The target is a DAGKc domain-containing protein from Pseudomonadota. Its binding site combines a partly hydrophobic N-terminal loop with strands and neighboring loops that carry several arginines.

Target sequence: MSRSYALPFLTLSDDVVGFDQWLIGDPGDPLFPISMQLEAWDYARDLQLDARLDLDFEAAVKALGVPDGENLKLAIVVNIGTGSGRFARRMQSAFKKVIEAPIEEPLIISLPVGSCNLSGRLLVRLEILLAEDIATDNPLTPRIAGSRLWSDTSNVHLEDGGDARFPMEVLSFKQAFQGQRQVDSPWYLHMRPGSPEADFTGSVRLYVNADHEIFAERVSKGDPVTLQTMLGDVMIQMCRSALEDEEARDTLNDCEEGSVGSQITGWLELAFPNMSIEDIHGLMTATPSAFHASLLSTADMGDTE

The starting design is a helical minibinder of 75 residues: GIELDENQKKEARKRAKDYFLDNPDKVIETPDGKYSLNGKNPISLDELIDKLDKHYKEHGLTESFDALVEMILSQ

All structures and effects here come from comparing computer-modelled interfaces, and none is measured. Residues belong to the binder unless marked as the target's.

What does K14W/Y56W/S64Q/D66S do to the starting design?

Prediction: The predicted effect is strongly negative. K14, in the first helix, lies against target S151 and hydrogen-bonds to its backbone, while the other three positions make little contact. A bulky tryptophan may not suit this polar spot, but the model cannot place the variant reliably, so its new contacts are unknown.

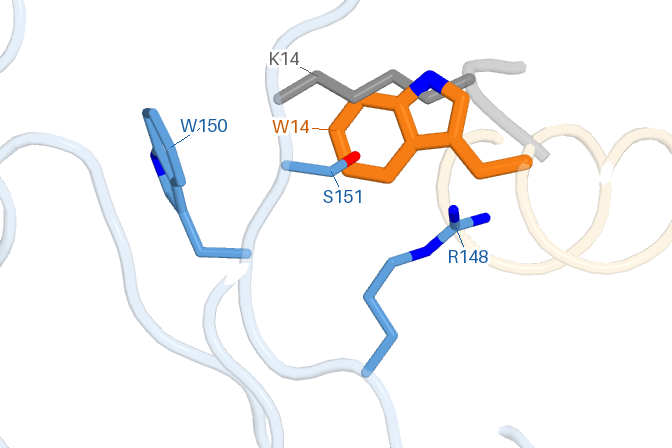
K14W near target R148, W150 and S151, with the old side chain gray, the new one orange and target residues blue. Only one of the repeated predictions is pictured each time, with dashes for its possible hydrogen bonds; the text follows the consensus of the predictions, so the two can differ.

How does K14E/E63D compare with the start?

Prediction: This is a large predicted loss, with no dependable binding geometry. E63 only grazes target A6, and aspartate keeps its charge. The likelier cause is K14E, since glutamate cannot donate a hydrogen bond to the backbone of target S151.

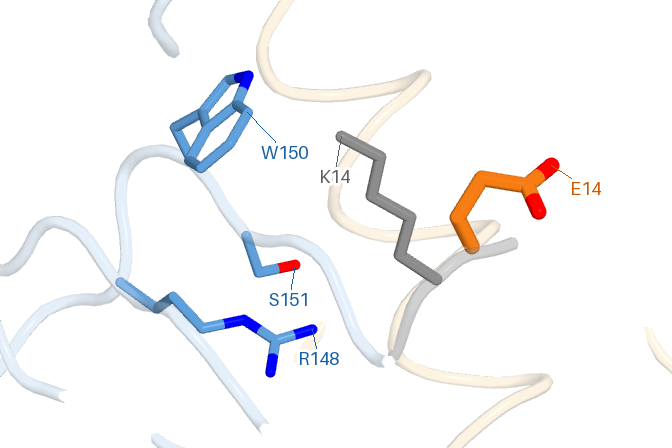
K14E overlaid on the earlier pose, near target R148, W150 and S151.

What follows from Q8F/K14S/D18N/D66M?

Prediction: By the model, the variant is far less likely to bind, and its placement is uncertain. Originally, Q8 hydrogen-bonds to the backbone of target F9, and D18 forms salt bridges with target R125 and R148. Phenylalanine cannot make that hydrogen bond, asparagine lacks the charge, and serine has less reach than K14. Any of these could contribute.

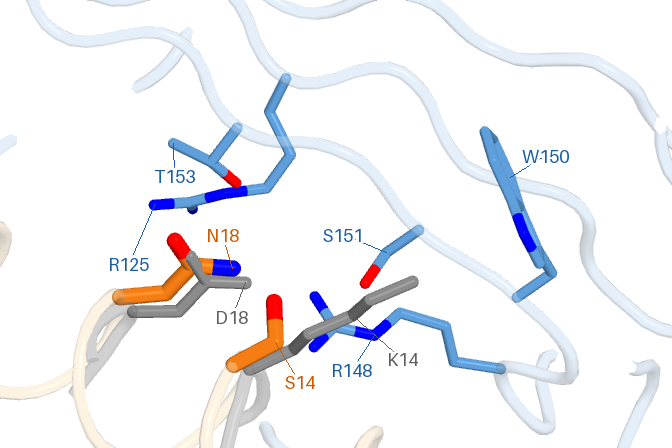
D18N and K14S overlaid on the earlier pose, near target R125, R148, S151 and T153.

How does K14E/D22I fare?

Prediction: A large loss is predicted, and no clear complex emerges. Besides reversing the charge at position 14, the variant removes the carboxylate that pairs D22 with target R125. Because K14E also appears in an earlier loss, the cost of D22I itself is unclear.

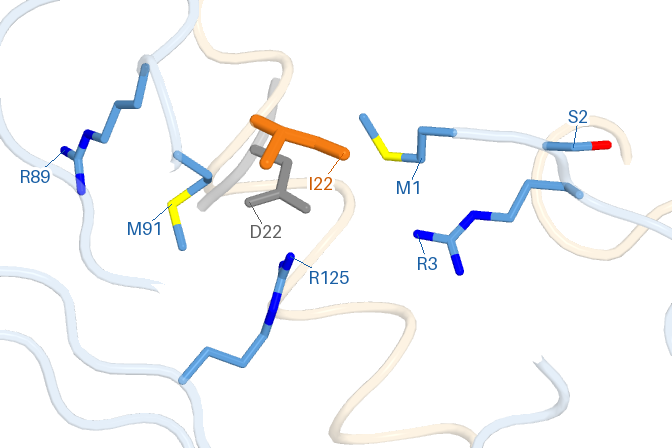
D22I near target R3, R89 and R125.

What is the effect of K14S/D18Q/P24Q/D66L?

Prediction: The predicted effect is sharply negative, leaving the binder without a reliable position. D18Q takes away the charge between two target arginines, and P24Q replaces a rigid loop residue resting on target G85. Every variant so far replaces K14, which suggests that the lysine matters, although it never changes alone.

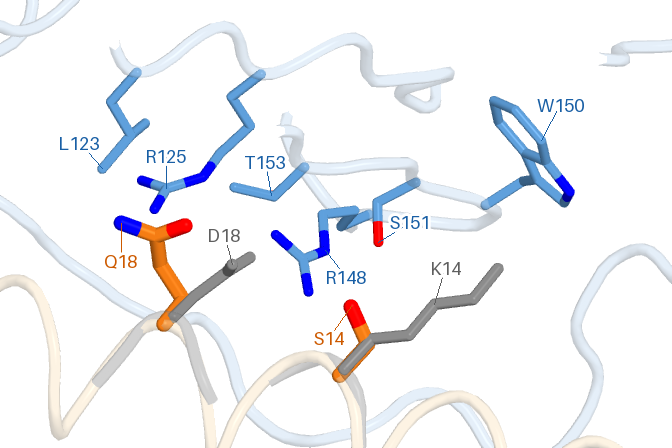
D18Q and K14S overlaid on the earlier pose, near target R125, R148 and S151.

What happens with R15M/P31A?

Prediction: This is a predicted gain, and the variant becomes the best design so far. R15 touches target L7 and hydrogen-bonds to the backbone of target R148, but brings its positive charge close to that arginine. Methionine gives up the hydrogen bond and keeps the leucine contact, so relief of repulsion is a plausible explanation. D25 also gains a backbone hydrogen bond with target R86. Position 31 has no lasting contact before or after, though an indirect contribution is possible.

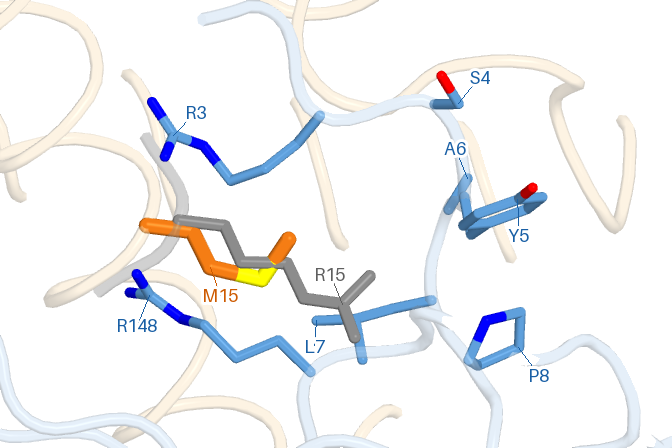
R15M near target Y5, L7 and R148.

With R15M/P31A carried forward, what does D18A/F65L do?

Prediction: Binding becomes much less likely, by the model, which finds no convincing arrangement. Alanine can keep neither D18's salt bridges to target R125 and R148 nor its hydrogen bond to target T153. That probably outweighs any relief of repulsion from nearby target E127, although replacing F65, which rests on target A6, may also cost something.

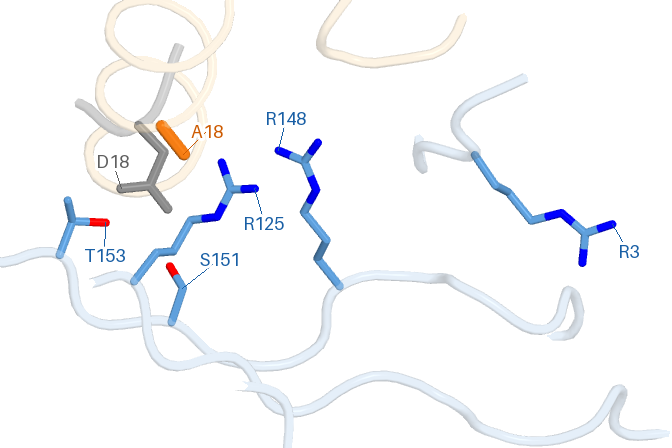
D18A near target R125, R148 and T153.

How does P24N/K26D/L61V/S64D compare with the best design so far?

Prediction: The predicted effect is negative. P24 sits against target G85 and R86, whereas asparagine only brushes that loop. V61 keeps target P8 but loses target A6, D64 loosens the contact with target S4, and position 26 stays off the interface. Backbone hydrogen bonds from D22 and D25 to target R89 and R86 also disappear, perhaps because proline helps hold the binder's loop in shape.

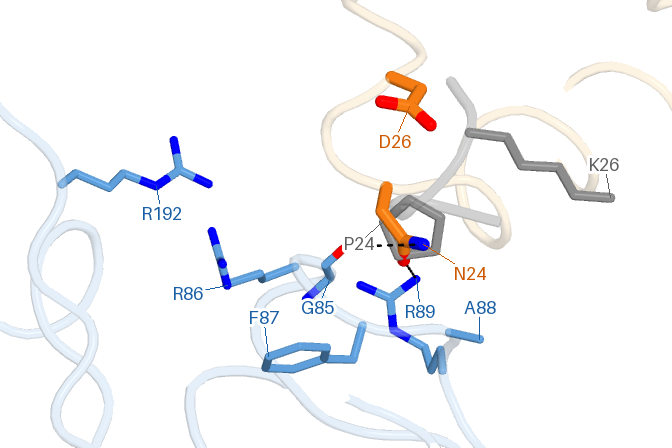
P24N and K26D with target G85, R86 and R89.

What does N7E/M15Q/P24S/V27I change?

Prediction: The result is a large predicted loss, with the new contacts unresolved. M15Q puts a polar amide where methionine meets target L7, P24S may make the loop more flexible, and N7E adds charge beside target S13. V27 has no stable contact to lose. The separate effects cannot be untangled.

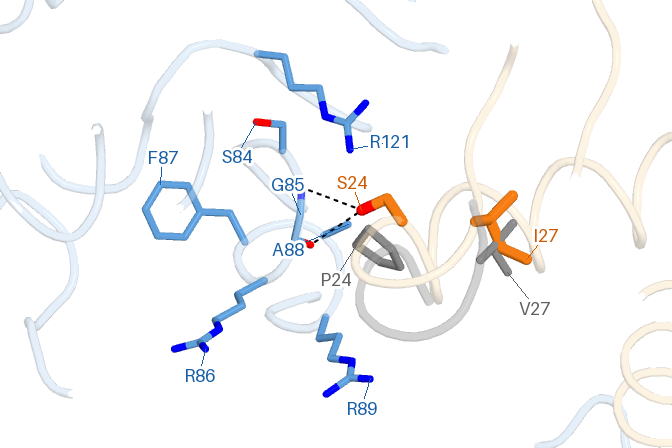
P24S and V27I with target G85, R86 and F87.

How does the design respond to Q8H/D22E/N38S/D66E?

Prediction: It is far less likely to bind, according to the model, and has no well-defined pose. Q8 hydrogen-bonds to the backbone of target P8 and F9, while D22 and D66 pair with target R125 and R3, respectively. N38 makes no regular contact. Both acids keep their charge, so their added length, or histidine's different geometry, may be responsible.

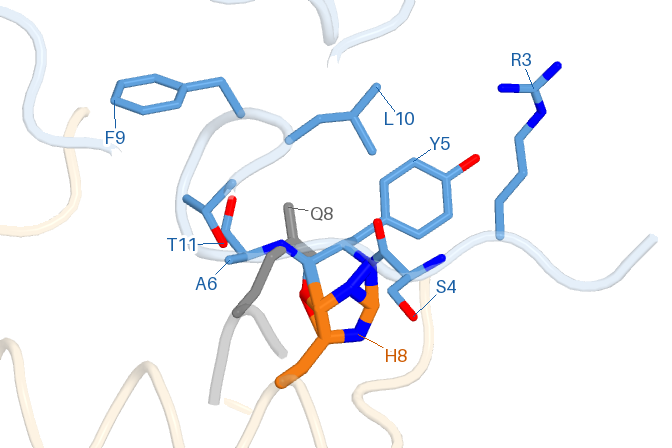
Q8H near target F9, L10 and T11.

What comes of L21F/K26Y?

Prediction: A strongly negative effect is predicted. L21 fits against target L123, and its backbone hydrogen-bonds to target R89, while K26 lies off the interface. An aromatic ring may crowd the leucine's place, but there is no trustworthy pose to confirm this.

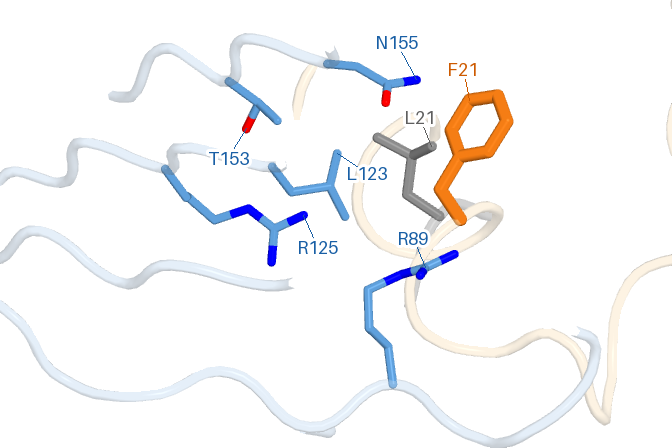
L21F overlaid on the earlier pose, near target R89, L123 and N155.

Where does P24F/N38E leave the design?

Prediction: It takes a large predicted loss, and the model cannot settle on a complex. With N38 outside the interface, suspicion falls on exchanging the compact proline beside target G85 and R86 for a bulky residue that restrains the backbone less.

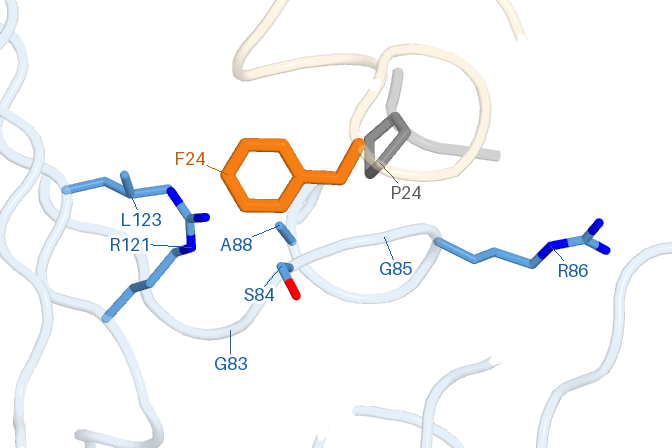
P24F near target S84, G85 and R86.

What is the outcome of D5N/K57Q/L61A/M71K?

Prediction: The predicted effect is positive, making this the best design so far. L61 rests on target A6 and P8, which alanine only skims. F65 gains a backbone hydrogen bond with target Y5 and contact with target L7, while Y56 loses its hydrogen bond to target L7 and contact with target P8. The smaller residue may let the target's N-terminal loop settle against the third helix. Position 5 still only grazes target L10, and positions 57 and 71 stay out of contact, but no substitution can be credited alone.

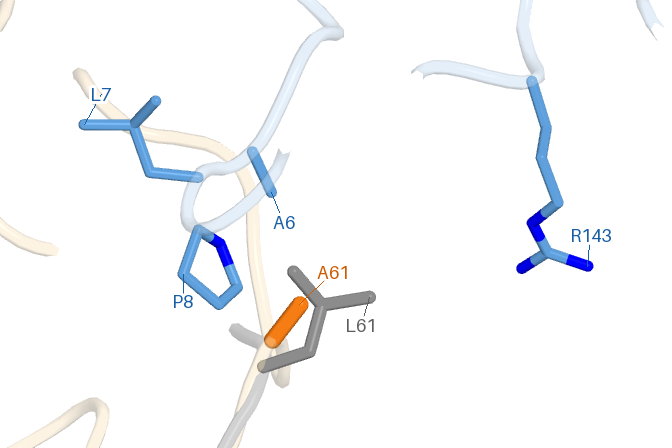
L61A near target A6, L7 and P8.

With those substitutions also kept, what does M15E/P24Q do?

Prediction: The variant is less likely to bind, by the model. M15 lies against target Y5, L7 and R148. Glutamate keeps the arginine contact and hydrogen-bonds to target S4, but loses both hydrophobic partners. E11 also loses its salt bridge to target R148 and a hydrogen bond to target S151, possibly through competition between the acids. Q24 trades proline's contact with target F87 for glancing ones, so either substitution may be responsible.

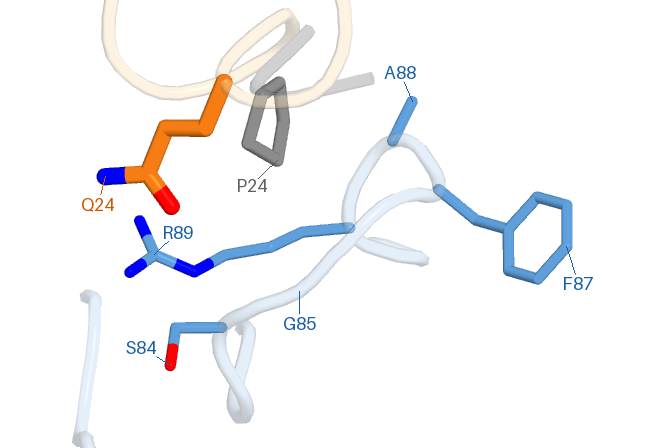
P24Q near target G85, F87 and R89.

The best design overall carries D5N/R15M/P31A/K57Q/L61A/M71K, a large predicted gain over the start, and its interface is modelled with confidence.

Final sequence: GIELNENQKKEARKMAKDYFLDNPDKVIETADGKYSLNGKNPISLDELIDKLDKHYQEHGATESFDALVEKILSQ

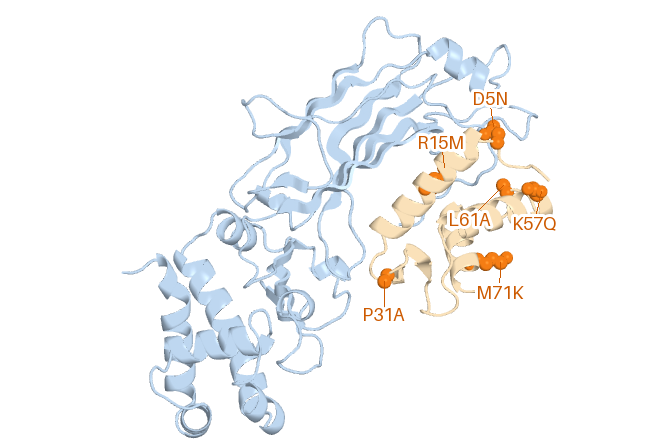
The final complex, with the target pale blue, the binder pale orange and side chains that differ from the start as orange spheres.

Against this target, the predictions favor a first helix that meets the arginines with acids: E11 and D18 for target R148, and D18 and D22 for target R125. D66 adds another acid for target R3. They also favor hydrogen-bond donors at Q8 and K14 for the target's backbone, an uncharged, hydrophobic M15 against target L7, and leucine at position 21 against target L123. Proline suits position 24, and a small residue at 61 accompanies closer contact between F65 and the target's N-terminal loop.

The predictions disfavor replacing K14 or P24, neutralizing D18, lengthening D22 and D66, enlarging L21, and placing a charged or polar residue at position 15. Each of these preferences is inferred from substitutions made in combination.